# An antibody Fv against a DUF4192 family protein

Target, a DUF4192 family protein from Aeromicrobium: MTSTDLPDVHTTADLERVWRHLIEPLGFGSRQIFAIMLDRDGRVHPSIVNVTDCPAAPDGQMLVNLARSLRSVLDEADPDGSIALLWARPTHAGTRASDIQWVRAITAVSAAHSLGAWPLHTADDSVLRVMSPDDLAA

Starting Fv: VH: EVQLVQSGAEVKKPGSSVKVSCKASGGSFSNSEISWVRQAPGQGLEWMGVIGVRFGQTNYAQKFQGRVTITADESTSTAYMELSSLRSEDTAVYYCARHAKKGSDLGSWGQGTLVTVSS VL: NFMLTQPHSVSESPGKTVTISCTRSSGSIDDSDVQWYQQRPGSAPTTVIYENSKRPSGVPDRFSGSIDSSSNSASLTISGLKTEDEADYYCQSLDISNASRVFGGGTKLTVL

Modelled complex:
């Protein structure tokens, strides 16, 4: 996968187009986290990080270790860059309570490690979308 | 290098609201996460909430949910915290803090804003 | 959610070593990083330890942090105590499931 055809990301809509390009066609074998790195100008770094086989409930140590690693990659590549994240899992159907738990947890570690405050996207086998503040408040 | 300068002290009546500002200089404000932390006289630190500046995503401590609103204005590099339905126990110094880029600590703090709630 | 419990106060003589504990009430201390802040009277807090044991630039190496999984606690150790170390100290950890920051109750360090 290369990023040479990906648009620069300045808006949530740009980010969603990038996620669709990288992730579609949908269909997941396990609960997963995807991460991409953006430089300070919104250019998408060619590497995608994928954490597979995530447990049913958020694992604090795993998320902290992931966030530290992602912060380290930013510090090496562009300290003023940012990380966008996506939560994916198998099956169809709307948002589950476990999706909200995972997205809240990922958002918390992202904020605590200054990864860049991008909205999180979610995907299941049929739908890719941004997780809204209203969804997280529920 | 990053500096946070807060608005001045305020005296408020019970039932009113207060809005404290926090102006940032240095660093990229748009990529910042800003927390608000308060400290009642002689008491410890209490985290109130956070905003991710770029898209205004907020998360609030349960204790303040429904009373606190945190906002940010990229054009002025200023974050705001508004606390409504004030009570005497809301008397405190209110700090803004920018999250560190390295680590998970609150790396830079404003000077604090004393808010006194009295009848 | 959980609480972080610190002793209310500790005291020790200059040149000696003090350890301030921070015990997590539920869940594992290993679930997230522990930060330590120093607050002098009339001032905003400043970080002395992040990521359990790391020091920001400018913090002397006589400040150290550690985690003890078996007692579910973190510790701040200050060796070679100086009178300028007299301050309040707070531990802080992330409550990942509630997406919130939890501070310990604070410890007043007296150097005498």
């Amino acid at each position: 996968m290369t990023s040479t055809d990906l648009p620069d990301v300045h808006t949530t809509a740009d980010l969603e187009r990038v996620w669709r390009h990288l992730i579609e066609p949908l269909g997941f074998g396990s609960r997963q986290i995807f991460a991409i790195m953006l430089d300070r100008d919104g250019r998408v770094h060619p590497s995608i990080v994928n954490v597979t086989d995530c447990p049913a409930a958020p694992d604090g140590q795993m998320l902290v270790n992931l966030a530290r690693s992602l912060r380290s990659v930013l510090d090496e590549a562009d300290p003023d860059g940012s990380i966008a994240l996506l939560w994916a899992r198998p099956t169809h159907a709307g948002t589950r309570a476990s999706d909200i738990q995972w997205v809240r947890a990922i958002t918390a570690v992202s904020a605590a490690h200054s990864l860049g405050a991008w909205p999180l996207h979610t995907a299941d086998d049929s739908v890719l979308r941004v997780m809204s503040p209203d969804d997280l408040a529920a | 290098e990053v500096q946070l300068v807060q608005s001045g002290a305020e005296v408020k009546k019970p039932g009113s609201s207060v809005k404290v500002s926090c102006k940032a200089s240095g660093g990229s404000f748009s990529n910042s996460e800003i927390s608000w932390v308060r400290q009642a006289p002689g008491q410890g630190l209490e985290w109130m909430g956070v905003i991710g500046v770029r898209f205004g995503q907020t998360n609030y401590a349960q204790k303040f949910q429904g009373r606190v609103t945190i906002t940010a204005d990229e054009s002025t590099s200023t974050a705001y915290m508004e606390l409504s339905s004030l009570r005497s126990e809301d008397t405190a110094v209110y700090y803004c803090a920018r999250h560190a880029k390295k680590g998970s600590d609150l790396g830079s703090w404003g000077q604090g804003t004393l808010v006194t709630v009295s009848s | 959610n959980f609480m972080l419990t610190q002793p209310h106060s500790v005291s020790e003589s200059p040149g000696k070593t003090v350890t301030i504990s921070c015990t997590r009430s539920s869940g594992s201390i290993d679930d997230s990083d522990v930060q330590w802040y120093q607050q002098r009277p009339g001032s905003a807090p400043t970080t002395v330890i992040y990521e359990n044991s790391k020091r920001p630039s400018g913090v002397p190496d006589r400040f150290s942090g550690s985690i003890d999984s078996s007692s579910n606690s973190a510790s701040l150790t200050i060796s070679g105590l100086k009178t300028e170390d007299e301050a309040d100290y707070y531990c802080q950890s992330l409550d990942i499931s509630n997406a919130s920051r939890v501070f310990g109750g604070g410890t007043k360090l007296t150097v005498l």

Binder residues are marked HC (heavy chain) or LC (light chain), and unmarked residues belong to the target. Numbering runs sequentially along each chain. All structures and binding outcomes here are computed, not measured.

The site combines helical surfaces around G60–D75 and A105–H113 with a loop from S114 to P119. In the starting model, the heavy chain lies mainly along the loop, while the light chain covers the helices and forms salt bridges with R68.

## The target loop and the helical surface

Round 1 pairs HC R54K with LC I96L, and predicted affinity falls sharply. In the starting design, which remains the reference, HC R54 rests against W118 and LC I96 against G60, A105 and V109. The variant has no reliable pose, so neither conservative mutation can be singled out.

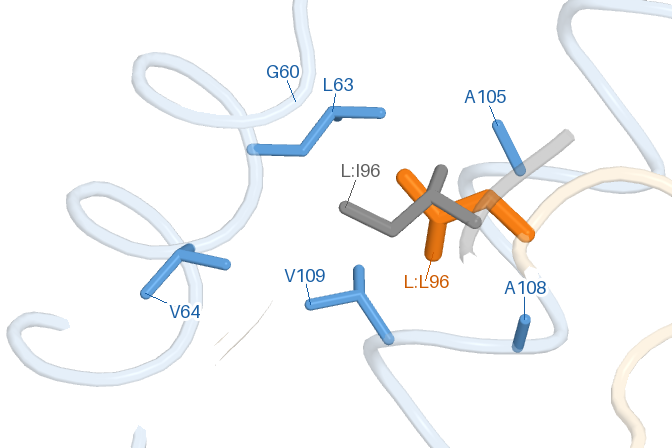
LC I96L near G60, A105 and V109, with the old side chain gray, the new one orange and target residues blue. In every panel, a dashed line is a polar contact in that particular model; the text goes by what most predictions agree on, which may be fewer bonds.

Round 2 tests HC E33Y in CDR-H1, which comes out ahead in the prediction and becomes the reference. Tyrosine keeps glutamate's contact with A111 and its hydrogen bonds to the G116 and A117 backbone, and adds packing against S114, G116 and A117. The ring probably suits a loop whose small residues leave the main chain accessible. Elsewhere, HC K101 trades an unfavorable approach to the like-charged R71 for a salt bridge with D80.

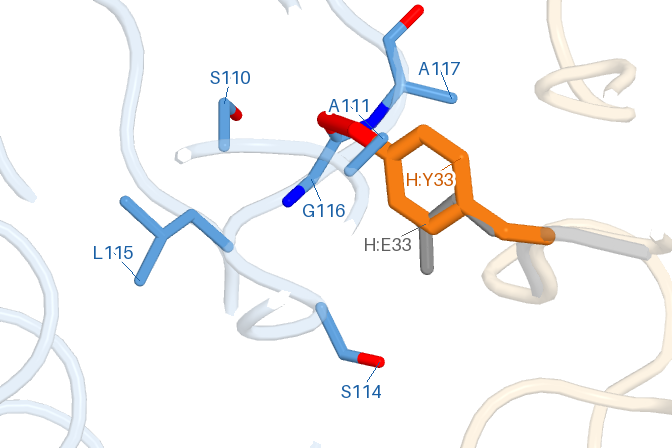
HC E33Y beside A111, S114, G116 and A117.

Round 3 combines HC K102S with LC I96V for a predicted gain, and both carry forward. The lysine has no lasting partner, whereas HC S102 hydrogen-bonds to D75. LC V96 retains G60, A105 and V109, while HC S104 leaves A112. The new hydrogen bond is a plausible cause, but neither mutation is tested alone.

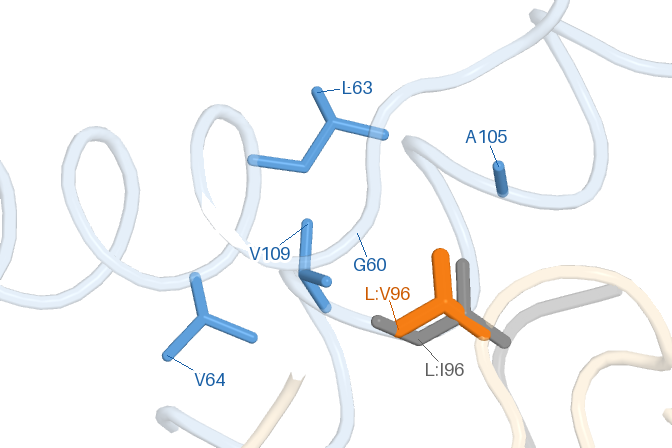
LC I96V facing G60, A105 and V109.

Round 4 introduces HC Y33Q and HC H99F, and the pair underperforms badly in silico. No dependable pose emerges. Glutamine removes the ring lying on the loop, and phenylalanine cannot make histidine's hydrogen bond to the A111 backbone, so either could be responsible.

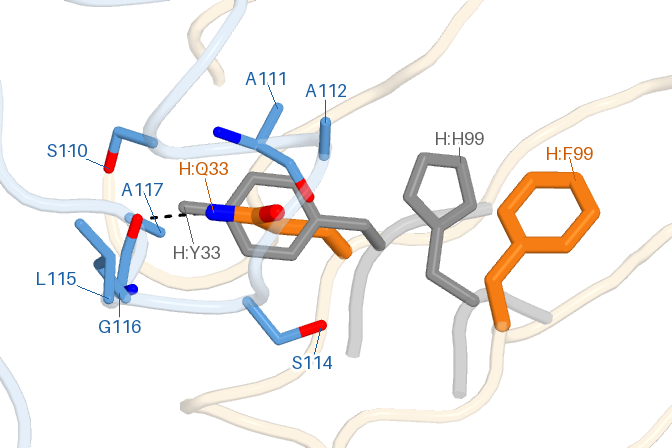
HC Y33Q and HC H99F with A111, S114, G116 and A117.

## The helical surface and its polar rim

Round 5 makes LC D30N in CDR-L1, and predicted affinity is essentially unchanged. A glancing contact with Q61 becomes a hydrogen bond from the binder's backbone, which suggests that the side chain's charge matters little. The reference keeps aspartate.

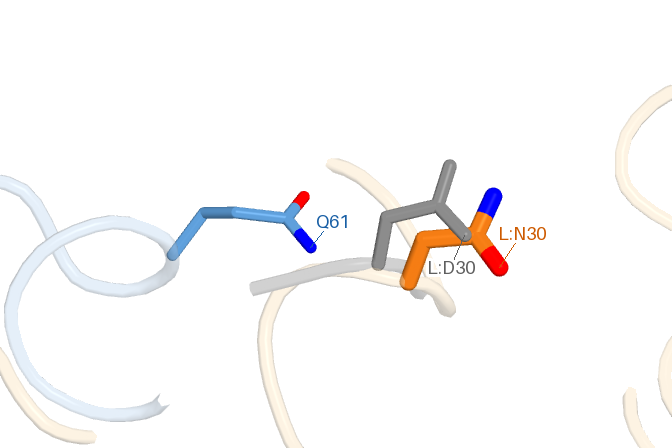
LC D30N next to Q61.

In round 6, LC L94F in CDR-L3 brings a large predicted loss. Leucine sits against A108 and V109, while phenylalanine contacts A112 instead. The rigid, bulkier ring may not fit where leucine meets the helix.

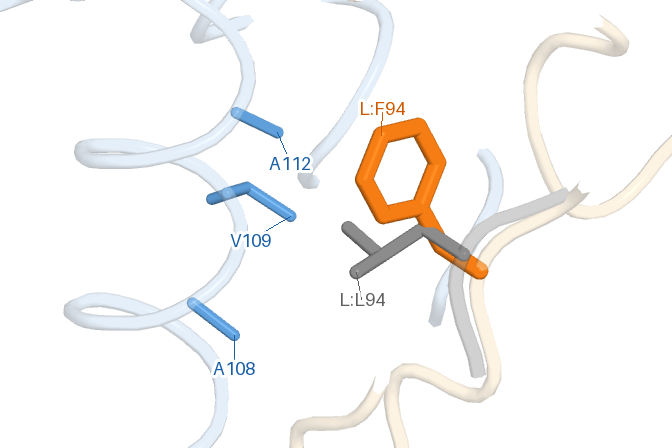
LC L94F alongside A108, V109 and A112.

Round 7 places HC K101P and HC S104G in CDR-H3, and the predicted effect is negative. Proline gives up the D80 salt bridge, and its backbone hydrogen-bonds to R71. Glycine loses serine's packing against H113 and only grazes A112. Either lost contact could contribute, as could altered loop flexibility.

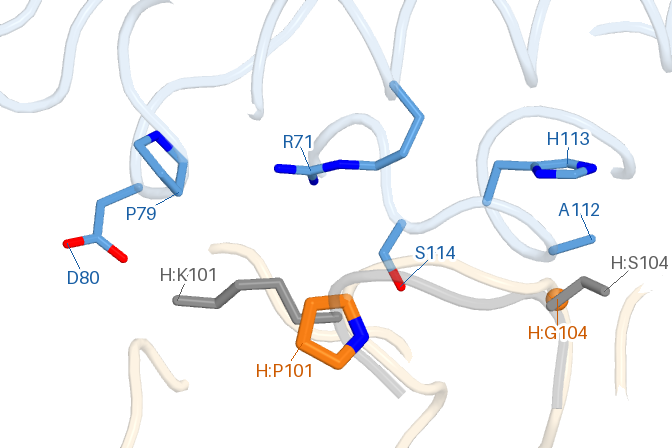
HC K101P and HC S104G near R71, D80, A112 and H113.

## Where the helix meets the loop

Round 8 joins HC Y33N with LC L94V and comes out far behind in the prediction. Both side chains shrink, which could weaken packing on the loop and on A108 and V109, respectively. Without a trustworthy pose, that remains conjecture.

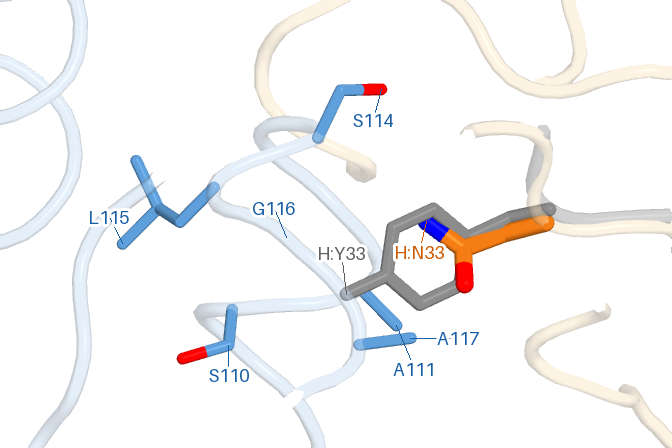
HC Y33N laid onto the earlier design's pose, near A111, G116 and A117.

With LC L94I alone in round 9, predicted affinity falls steeply. The complex cannot be placed with confidence. Isoleucine matches leucine in size and hydrophobicity but branches closer to the backbone, so the fit against A108 and V109 seems to depend on shape.

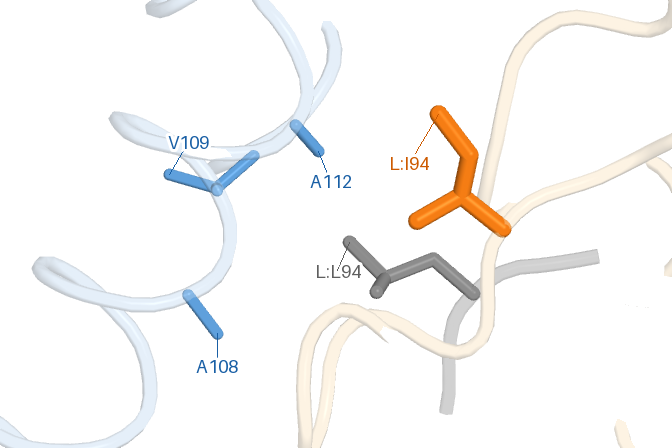
LC L94I beside A108, V109 and A112.

Round 10 tries HC Y33R, a large predicted loss. The pose is again uncertain. Arginine is long but flexible and positively charged, and probably reproduces neither tyrosine's ring packing nor its hydrogen bonds to G116 and A117.

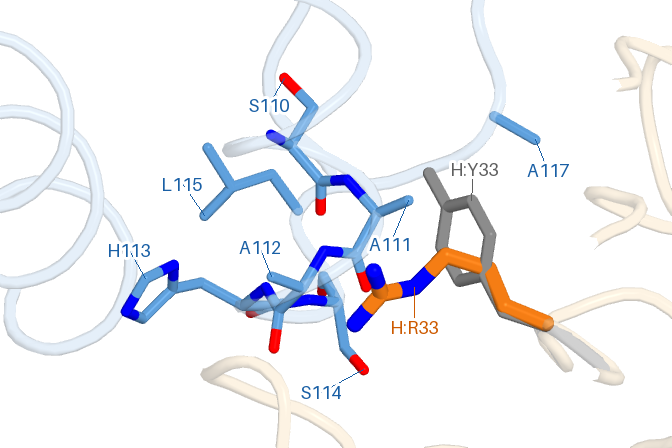
HC Y33R laid onto the earlier design's pose, among A111, S114 and A117.

Round 11 combines HC G52M with LC D33F, and the variant underperforms in silico. Methionine packs against A117, which glycine only brushes. Phenylalanine leans on H113 but forfeits aspartate's hydrogen bond to it and the salt bridge with R68.

The binder also moves: HC N59 reaches R104 and the HC S102 backbone bonds to S114, while HC Y33 loses packing on S114 and G116 and HC A100 loses its S114 hydrogen bond. The new contacts apparently fail to offset the lost ones, and the round 3 design remains the reference.

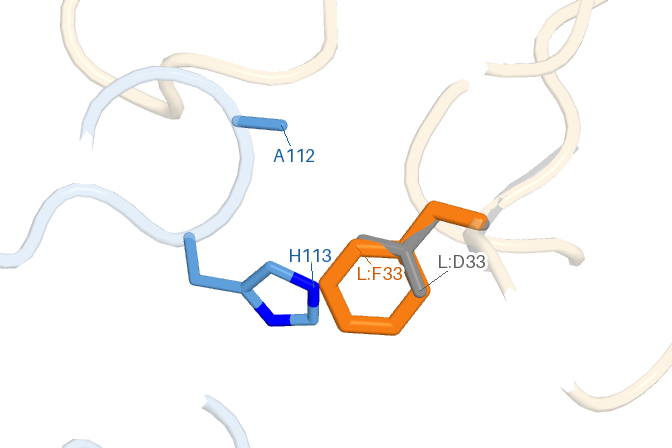
LC D33F near A112 and H113, with the old binder laid onto the new pose.

## The two helices and the adjoining loop

Round 12 introduces LC A99F in CDR-L3, and predicted affinity rises, making this the reference. Alanine only skims R104 and A108, whereas phenylalanine spans G60, L63 and V64 on one helix and A105, A108 and V109 on the other. Burial of this nonpolar patch is the likely benefit.

The Fv resettles, bringing HC V50 onto A111, HC Q57 onto T107 and HC N59 onto A108. LC L94 leaves A108 and V109, and HC K101 loses its D80 salt bridge.

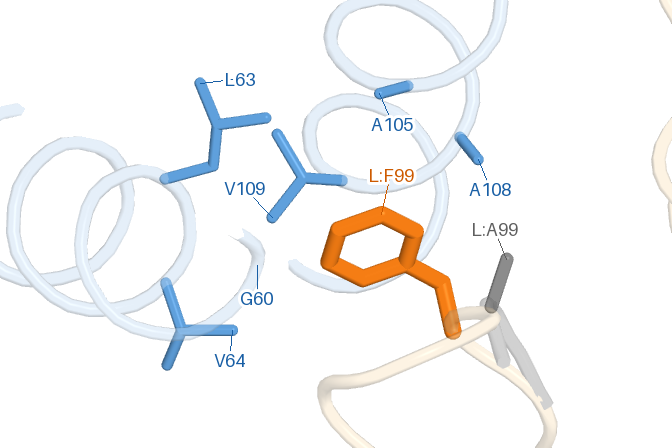
LC A99F with G60, L63, V64, A105, A108 and V109, the old binder laid onto the new pose.

For HC Y33A in round 13, the predicted effect is strongly negative. There is no credible pose to inspect, but a methyl group can neither cover the loop as a ring does nor hydrogen-bond to its backbone.

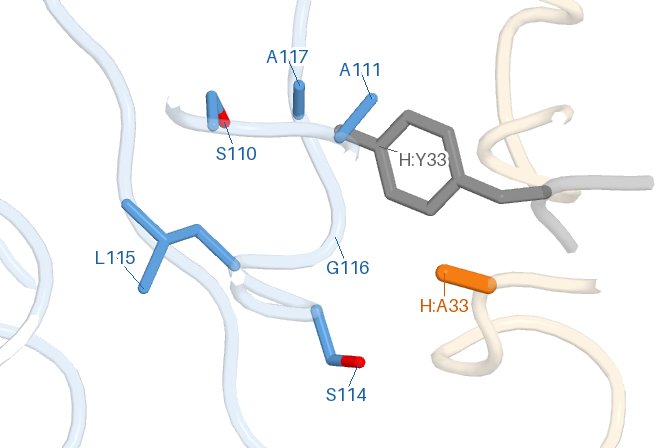
HC Y33A facing A111, S114, G116 and A117.

Round 14 substitutes HC Y33T, which lands far behind in the prediction. It too yields no settled pose. Threonine offers a hydroxyl, but probably holds it too close to its own backbone to reach G116 and A117.

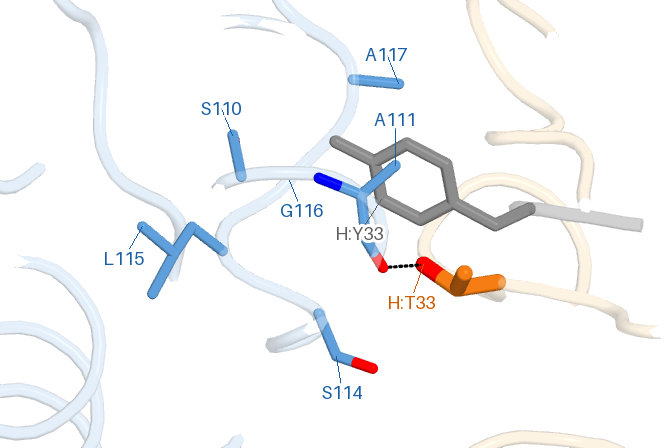
HC Y33T next to A111, S114, G116 and A117.

Round 15 pairs HC K101P with LC F99H, and predicted affinity falls sharply. Proline preserves the backbone hydrogen bond to R71, while histidine abandons the nonpolar patch for R104. The packing by HC V50, HC Q57 and HC N59 disappears, although HC H99 gains packing on A111, HC S102 bonds to D75 and LC D33 bonds to H113. The contacts point toward the more polar ring as the cause, but proline also features in the round 7 loss and may contribute.

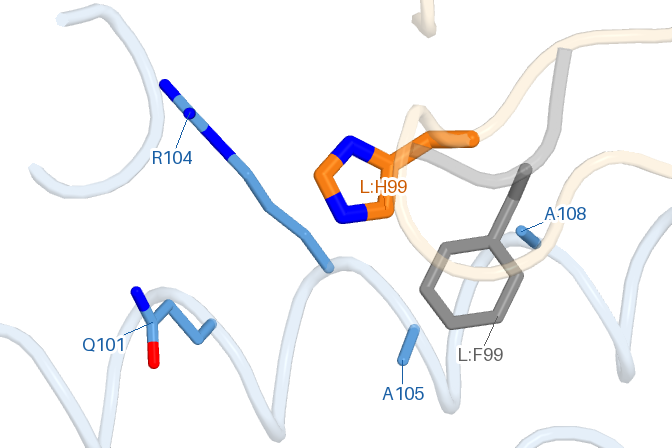
LC F99H near R104, A105 and A108, with the old binder laid onto the new pose.

## The whole interface

The round 12 design is the best overall and far outperforms the start in silico. It carries HC E33Y, HC K102S, LC I96V and LC A99F.

Final Fv: VH: EVQLVQSGAEVKKPGSSVKVSCKASGGSFSNSYISWVRQAPGQGLEWMGVIGVRFGQTNYAQKFQGRVTITADESTSTAYMELSSLRSEDTAVYYCARHAKSGSDLGSWGQGTLVTVSS VL: NFMLTQPHSVSESPGKTVTISCTRSSGSIDDSDVQWYQQRPGSAPTTVIYENSKRPSGVPDRFSGSIDSSSNSASLTISGLKTEDEADYYCQSLDVSNFSRVFGGGTKLTVL

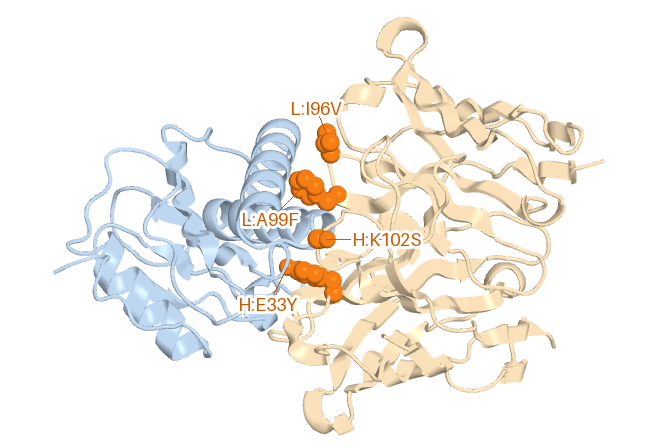
The final complex, with the target pale blue, the binder pale orange and side chains that differ from the start as orange spheres.

The predictions favor aromatic side chains on both parts of this site. At HC 33 they favor tyrosine, which packs on the loop and hydrogen-bonds to the G116 and A117 backbone. Glutamate makes those bonds with less packing. Alanine, threonine and arginine bring large predicted losses, as do glutamine and asparagine in paired mutations. At LC 99 they favor phenylalanine, a large nonpolar ring that bridges the helices.

Around these anchors, the models prefer leucine at LC 94, which ends up against A112, although its alternatives are tested only before LC F99 arrives. They accept valine or isoleucine at LC 96 and aspartate or asparagine at LC 30. The best design also keeps LC D33 paired with R68, HC R54 against W118 and HC H99 bonded to A111, but the evidence for each comes from paired mutations. HC S102 is retained, though its D75 bond is absent from the final model.

Overall, the predictions favor covering the nonpolar helical patch while satisfying the loop's backbone. They argue against removing either aromatic anchor or changing the shape of LC L94, and more tentatively against proline at HC 101 or trading the R68 salt bridge for hydrophobic bulk.